User: What is the target, and where does the binder sit?

Model: The target is a bacterial shikimate kinase, an enzyme of the pathway to aromatic amino acids. The site comprises an exposed strand, a neighbouring helix and the C-terminal tail. Every structure and binding outcome here is computed, not measured.

User: These are the sequences.

Target: MRSALAAGNHIMLPEIRSDRRPNLVLIGFMGTGKSTIGRLCARRLDMEFRDSDALIEQRTNLSIPQIFAEKGEPWFRRIERIIIEELASHQGLVIATGGGVPLDPTNVERLRASGLLVLLRAQPDVILERVGPVHKRPLLAQGTDPKERIRTLLAEREAAYRKAAHCVVDTSHCSPEESAEKVVLLYKVTQGG

Starting minibinder, our first parent sequence: DDDDDDDDIEEVDPAFLRMAIRAIRRLIRRYLRLDDRNSRAGRRLRRRIRRRARVLVRLIRNQ

Here is the predicted structure of the unmutated complex.
């Protein structure tokens, strides 16, 4: 079903002010705090917040696990690319992205052209604690040891994450508020106003 | 486990540094255009420039 995604029901951003500031984009693995920290950053900067995974679920009327089970990962990645392209065409947004977004160089190119990319990192133990029930996470539900699965996926993704990011913030030992403070500082350092 | 080292190290790439340098230059130009650089607005802008410069020097040294 492509009609809801192809015709006038794209991402609706009706509440965006005429904001000419570059986007602030949070990338990184699941459980690093992208959505929570992103909302805090948006509030501190008086910018609108968007979460790419939430938008995918809104546009498809399916949860991410349902999409993987019913449509498959290649289909999910195609929808994700459409959502990222639309988000990157705007200014003045704080964007939390799904963990697989930076694996596609096209997504990275569009996002870097739109603003500042900040990689949020955390240690595997911290990620495991934050993600909660692993059976609800398609990429973690496989195999026998979720922590080792996290470590393996992180190792596979590290080069892509580092290549995509303008800067890196480790959230392992920080509250969400402290992490947001660091991210906002880095963003403001890049702004003339 | 040394929390001090972790708190002071952020990794940045060359594009970040270029953006930060451009931004501080814009602030300096705005400051130099003020009619009264010792006004409340001028003092605030000067403090902001100093803070941004201090952060940028720290980031460059820690790369």
């Amino acid at each position: 079903m492509r009609s809801a995604l192809a015709a006038g029901n794209h991402i609706m951003l009706p509440e965006i002010r005429s904001d000419r500031r570059p986007n602030l984009v949070l990338i990184g693995f699941m459980g690093t705090g992208k959505s929570t920290i992103g909302r805090l950053c948006a509030r501190r900067l008086d910018m609108e917040f968007r979460d790419s995974d939430a938008l995918i679920e809104q546009r498809t009327n399916l949860s991410i696990p349902q999409i993987f089970a019913e449509k498959g990962e290649p289909w999910f990645r195609r929808i994700e690319r459409i959502i990222i392209e639309e988000l990157a065409s705007h200014q003045g947004l704080v964007i939390a992205t799904g963990g697989g977004v930076p694996l596609d160089p096209t997504n990275v190119e569009r996002l870097r052209a739109s603003g500042l990319l900040v990689l949020l990192r955390a240690q595997p133990d911290v990620i495991l604690e934050r993600v909660g029930p692993v059976h609800k996470r398609p990429l973690l539900a496989q195999g026998t040891d979720p922590k080792e699965r996290i470590r393996t996926l992180l190792a596979e993704r590290e080069a892509a994450y580092r290549k995509a990011a303008h800067c890196v913030v480790d959230t392992s030992h920080c509250s969400p508020e402290e992490s947001a403070e660091k991210v906002v500082l880095l963003y403001k350092v890049t702004q003339g106003g | 486990d040394d929390d001090d080292d972790d708190d002071d190290i952020e990794e940045v790439d060359p594009a970040f540094l270029r953006m930060a340098i451009r931004a501080i230059r814009r602030l300096i130009r705005r400051y130099l255009r003020l009619d009264d650089r010792n006004s409340r607005a001028g003092r605030r802008l000067r403090r902001r420039i100093r803070r941004r410069a201090r952060v940028l020097v720290r980031l460059i040294r820690n790369q």

Each round makes replacements in the binder. What does Ala15Ser do?

Model: Predicted binding is essentially unchanged, so the parent sequence stays. Ala15, in the first helix, only grazes the target's Arg112 and His166. Serine adds a hydrogen bond to Arg112, to no evident benefit.

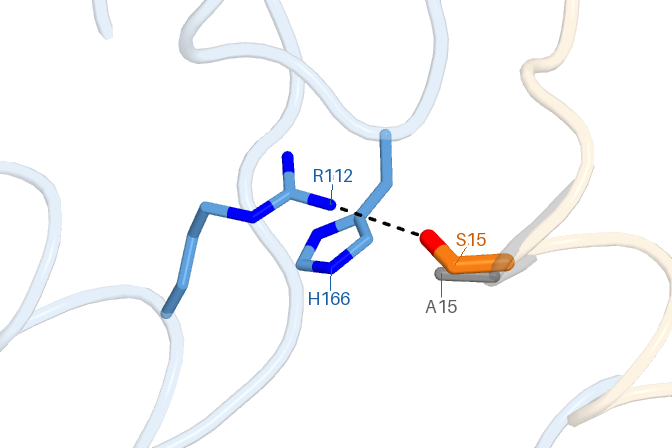
Ala15Ser beside target Arg112 and His166, with the old side chain gray, the new one orange and target residues blue. Throughout, dashed lines are the polar contacts of just the one model drawn; a bond that most other predictions lack is treated as absent in the text.

User: What about Met19Ile with Ala23Tyr?

Model: The pair underperforms badly in silico and is dropped. In the first helix, Met19 rests against the target's His166 and Thr190, and Ala23 against Thr190 and Gln191. The variant has no reliable pose. Isoleucine's branching or tyrosine's bulk might disrupt the fit.

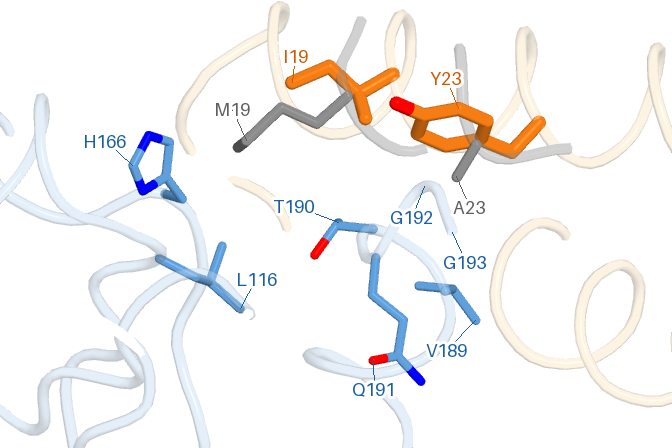
Met19Ile and Ala23Tyr near target His166, Thr190 and Gln191.

User: And Asp13Glu with Leu59Met?

Model: Predicted binding is much weaker, so neither is kept. Glu13, in the loop before the first helix, retains aspartate's salt bridge to target Arg112 and backbone bond to His166. Met59, in the second helix, still meets target Leu186. Binder Arg52 loses a hydrogen bond to Gln191, but the contacts hardly explain so large a drop.

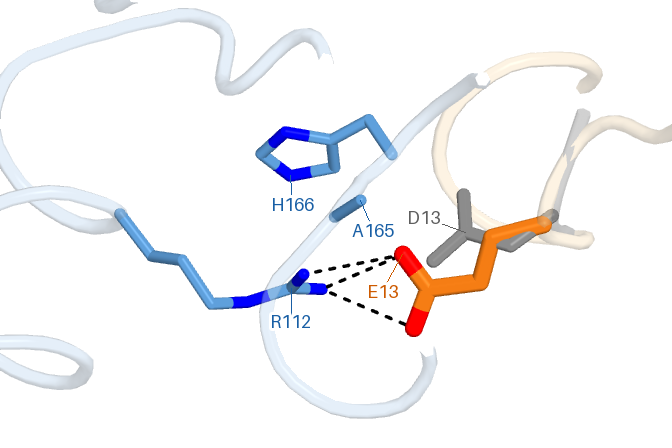
Asp13Glu beside target Arg112, Ala165 and His166.

User: How does Asp13Ser fare?

Model: It outperforms in silico and becomes the parent sequence. Serine gives up the salt bridge to target Arg112, keeps the backbone bond to His166 and adds another hydrogen bond to that residue's backbone. Binder Met19 also reaches target Leu116. A short hydroxyl side chain seems to suit this spot better than a charge.

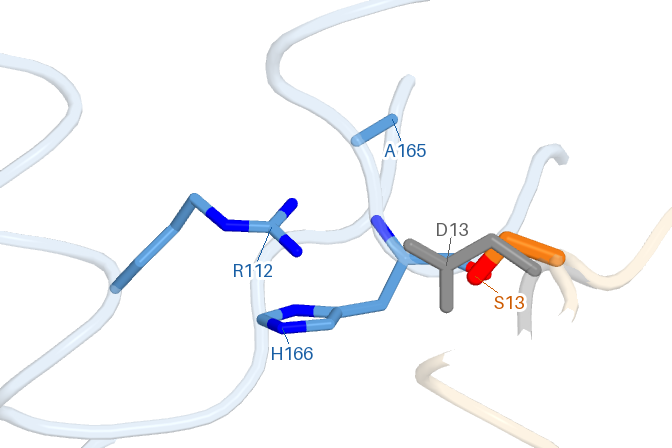
Asp13Ser beside target Arg112, Ala165 and His166.

User: What happens with Ala23Val and Val55Ile?

Model: Predicted binding is weaker, and both are discarded. Val23 adds target Gly192 to alanine's contacts, while binder Arg26 loses it. Ile55, in the second helix, covers the target's Leu185 and Val189 as valine does. The added bulk may crowd these helix faces.

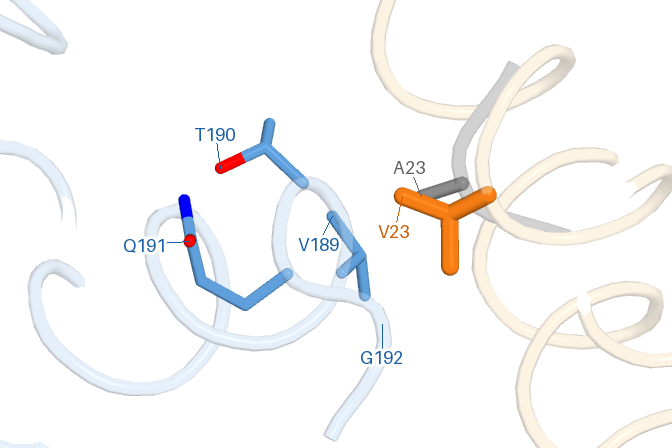
Ala23Val near target Thr190, Gln191 and Gly192.

User: Glu10Leu with Val12Ala?

Model: This variant underperforms in silico and is set aside. Both positions lie in the binder's strand. Glu10 only brushes the target's Val168 and Lys182, whereas leucine leans on Asp170. Alanine loses most of valine's contact with target Cys167, a plausible but unisolated cause.

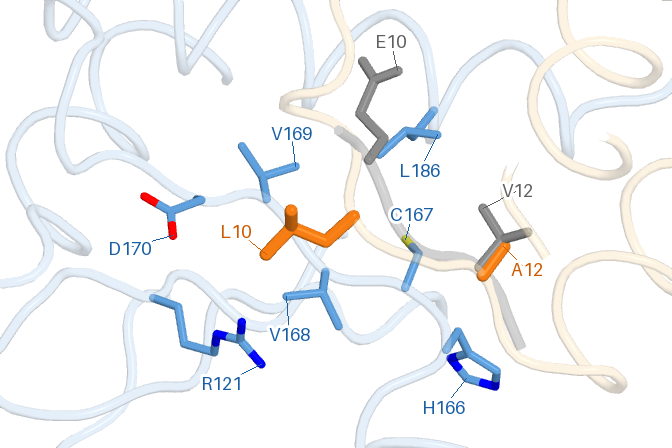
Glu10Leu and Val12Ala near target Cys167, Val168 and Asp170.

User: What of Phe16Leu with Ala23Thr?

Model: Predicted binding is far weaker, so the parent sequence stands. Phe16, in the first helix, fills a largely hydrophobic patch, and leucine falls short of the target's Leu116 and Leu186 there. Thr23 swaps packing on target Thr190 for a hydrogen bond to its backbone. An underfilled patch or a crowded position 23 could be responsible.

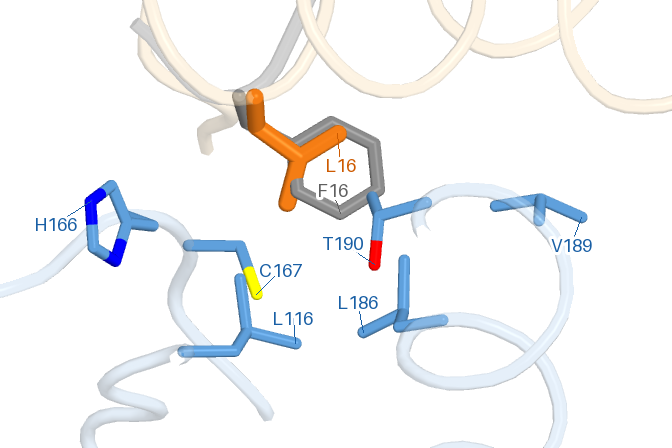
Phe16Leu among target Leu116, His166, Cys167, Leu186 and Thr190.

User: And Asp8Gly with Glu11Val?

Model: They perform about equally to the parent sequence in silico and are not adopted. Glycine removes a negative loop charge near target Asp170 and bonds to its backbone. Valine loses the Glu11 salt bridge to target Arg162 and strand pairing with Val168. Gain and loss may cancel.

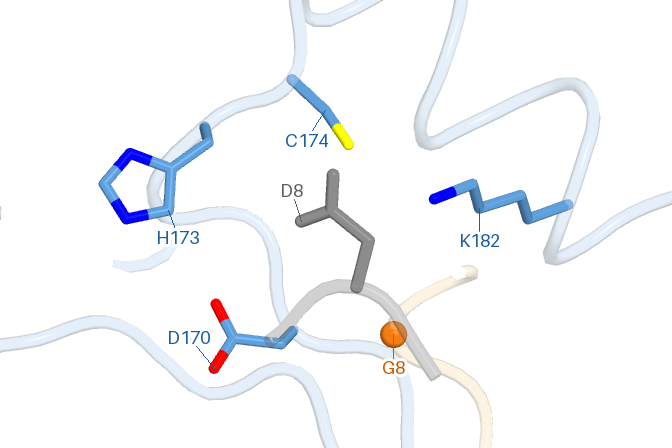
Asp8Gly near target Asp170, Cys174 and Lys182.

User: How about Glu11Tyr with Val12Ile?

Model: Predicted binding is stronger, and both enter the parent sequence. Tyrosine forfeits the salt bridge to target Arg162 but keeps the pairing and packing with Val168. Ile12 trades valine's firm contact with Cys167 for light ones with target His166, Cys167 and Leu186. Binder Asp8 gains a backbone bond to Asp170, and both it and Ile9 settle against Lys182. The strand may be better seated, though neither replacement can be credited alone.

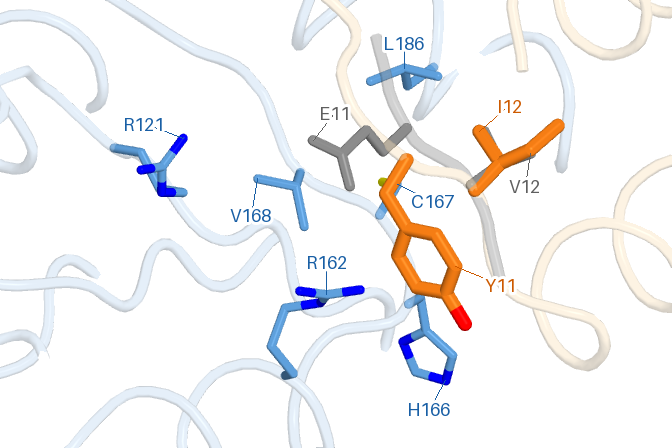
Glu11Tyr and Val12Ile near target Arg162, Cys167, Val168 and Leu186.

User: What does Ser13Asn do?

Model: It underperforms by a wide margin in silico, so serine stays. The backbone pairing with target His166 survives, but serine's extra bond there gives way to one with the Ala165 backbone. Binder Arg48 also loses its bond to Gly193. The larger amide may fit this loop poorly.

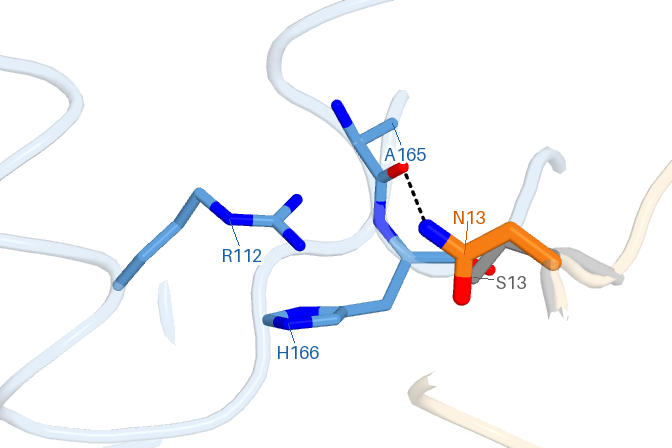
Ser13Asn beside target Arg112, Ala165 and His166.

User: And Phe16Tyr?

Model: Predicted binding is about the same, and phenylalanine remains. Tyrosine keeps most ring contacts, losing target Val189 and gaining a hydrogen bond to the Leu186 backbone. The patch apparently accepts either ring.

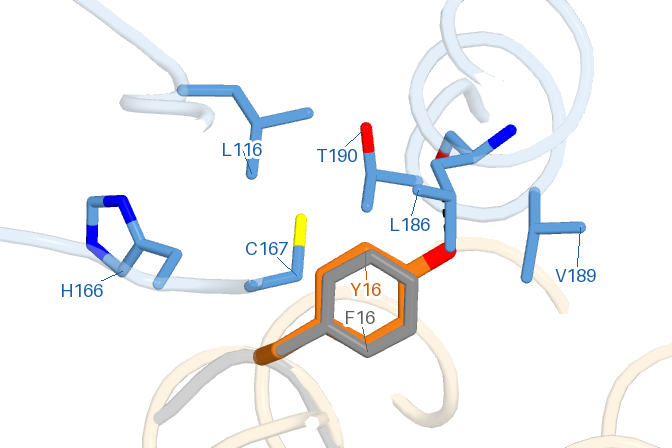
Phe16Tyr among target Leu116, His166, Leu186 and Val189.

User: What about Ser13Asn with Leu27Met?

Model: Together they underperform in silico and are not kept. Asparagine again bonds to target Ala165, while Met27, in the first helix, touches Gly192 as leucine does. The contacts don't explain why the drop is smaller than with Ser13Asn alone.

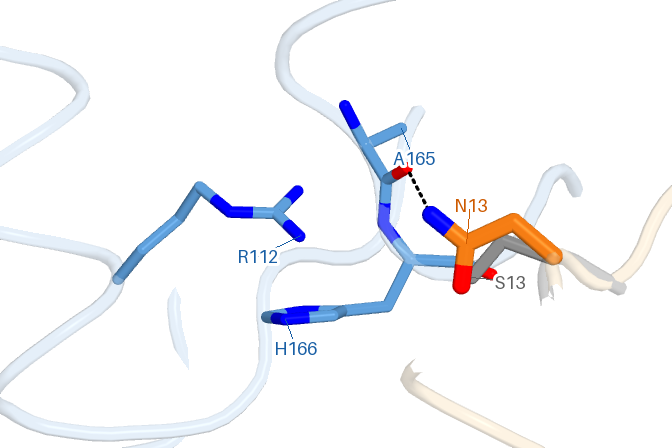
Ser13Asn near target Arg112, Ala165 and His166.

User: Ile9Leu with Glu10Ser?

Model: Predicted binding is weaker, leaving the parent sequence in place. Ile9, in the loop before the strand, lies on the target's Lys182 and Leu186, but leucine merely skims Val168. Serine loses the salt bridge Glu10 now makes with target Arg121 and its backbone pairing with Val168, though it still hydrogen-bonds there. Binder Asp8 loses its bond to Asp170 too, suggesting the whole segment loosens.

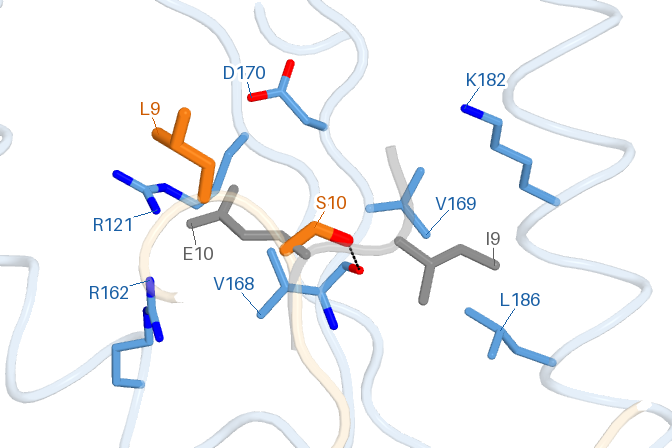
Ile9Leu and Glu10Ser near target Arg121, Val168, Lys182 and Leu186.

User: How does Arg26Gln fare?

Model: It makes no real difference in silico and is not carried forward. Both side chains reach target Gly192 from the first helix, so the charge seems unimportant.

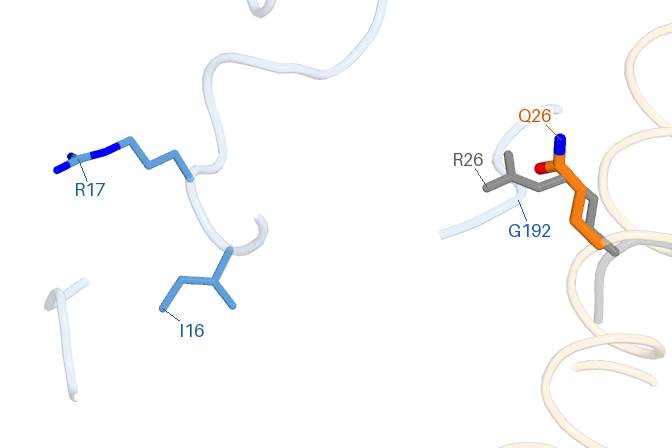
Arg26Gln near target Ile16, Arg17 and Gly192.

User: And Glu10Leu with Phe16Tyr?

Model: Predicted binding holds level, so the parent sequence continues. Leucine cannot form the salt bridge to target Arg121, but packs on Arg121, Val168 and Asp170 and preserves the strand pairing. Tyrosine again bonds to the Leu186 backbone. Since Phe16Tyr alone is neutral, that salt bridge looks dispensable.

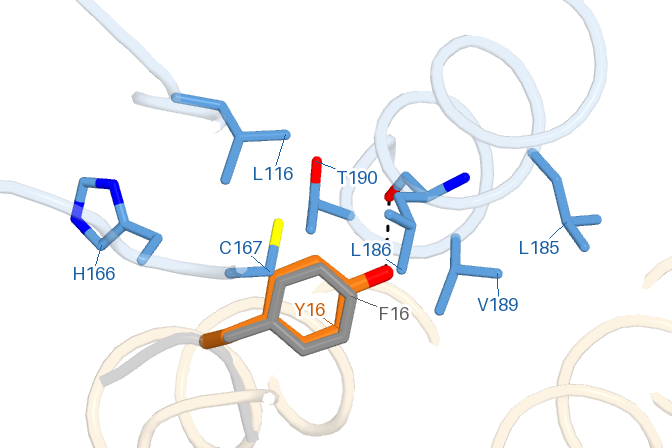
Phe16Tyr among target Leu116, Cys167, Leu186 and Thr190.

User: What happens with Asp6Leu and Arg52Leu?

Model: The pair outperforms in silico and gives a new parent sequence. Asp6, in the N-terminal loop, has no stable contact, and leucine just reaches target Leu185. In the second helix, Leu52 gives up arginine's hydrogen bonds to the backbones of target Lys188 and Gln191, keeps Val189 and adds packing on Gly192 and Gly193. Binder Asp8 gains a salt bridge with Lys182. Nonpolar cover for the tail may help, but either replacement could contribute.

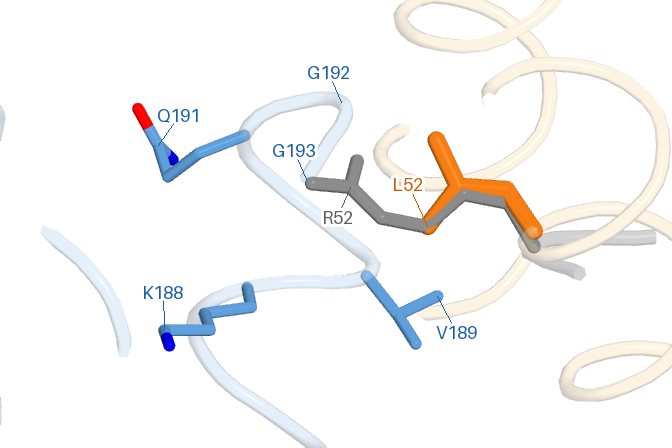
Arg52Leu near target Lys188, Val189, Gln191, Gly192 and Gly193.

User: Asp7Ser with Phe16Tyr?

Model: Predicted binding stays much the same, and neither is retained. Loop position 7 has no lasting target contact with either side chain. Tyrosine keeps all the ring contacts and adds its bond to target Leu186.

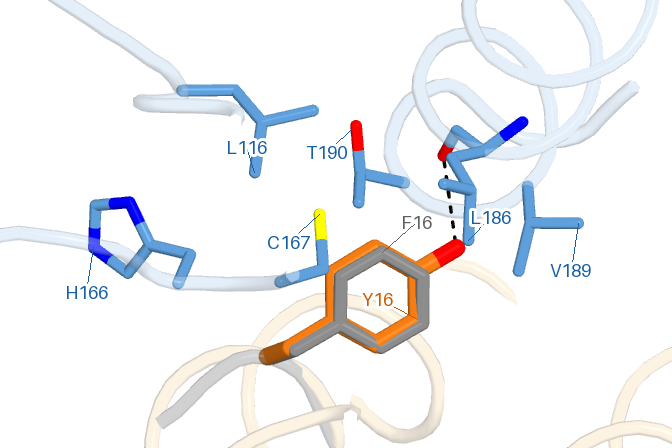
Phe16Tyr near target Leu116, Leu186, Val189 and Thr190.

User: And Phe16Tyr alone on this parent sequence?

Model: The two are on a par in silico, so phenylalanine stays. Tyrosine covers the same patch and bonds to the target's Leu186 backbone, perhaps only repaying the cost of burying its hydroxyl.

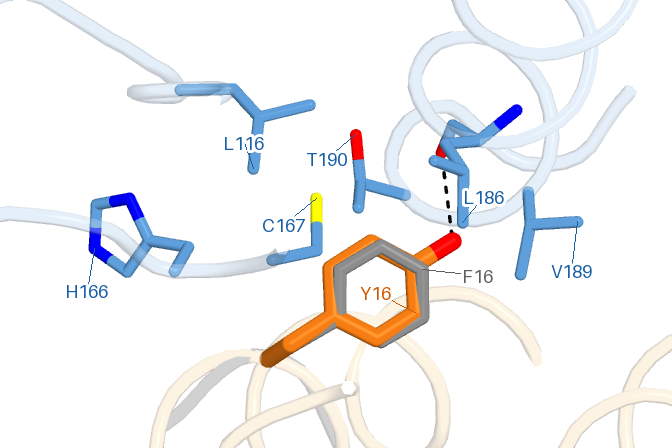
Phe16Tyr among target His166, Cys167, Leu186 and Val189.

User: Which design is best overall?

Model: The one carrying Asp6Leu, Glu11Tyr, Val12Ile, Asp13Ser and Arg52Leu. Its predicted binding is far stronger than the starting design's, and its interface is modelled with confidence.

Final sequence: DDDDDLDDIEYISPAFLRMAIRAIRRLIRRYLRLDDRNSRAGRRLRRRIRRLARVLVRLIRNQ

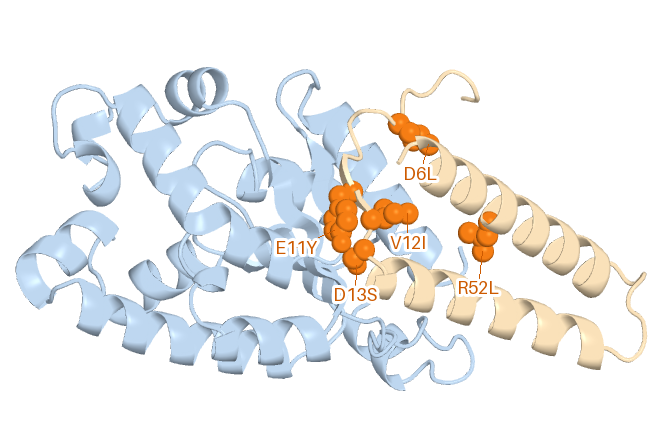
The final complex, with the target pale blue, the binder pale orange and side chains that differ from the start as orange spheres.

User: What does this target want from a binder?

Model: The predictions favor backbone pairing along the target's His166 to Asp170, supported by Ile9 against Lys182 and Leu186, Tyr11 with Ile12 in the strand, and a small serine at binder position 13. They favor an aromatic ring at position 16, over the target's Leu116, Cys167 and Leu186. Nonpolar Met19, Leu52, Val55 and Leu59 and a small Ala23 complete the cover of the target's helix and tail.

They disfavor asparagine at 13 and, on the evidence of paired replacements only, glutamate at 13, leucine at 9, smaller residues at 12 or 16, and bulk at 23. Salt bridges to the target's Arg112, Arg121 and Arg162 appear optional, and an extra hydrogen bond alone need not strengthen predicted binding.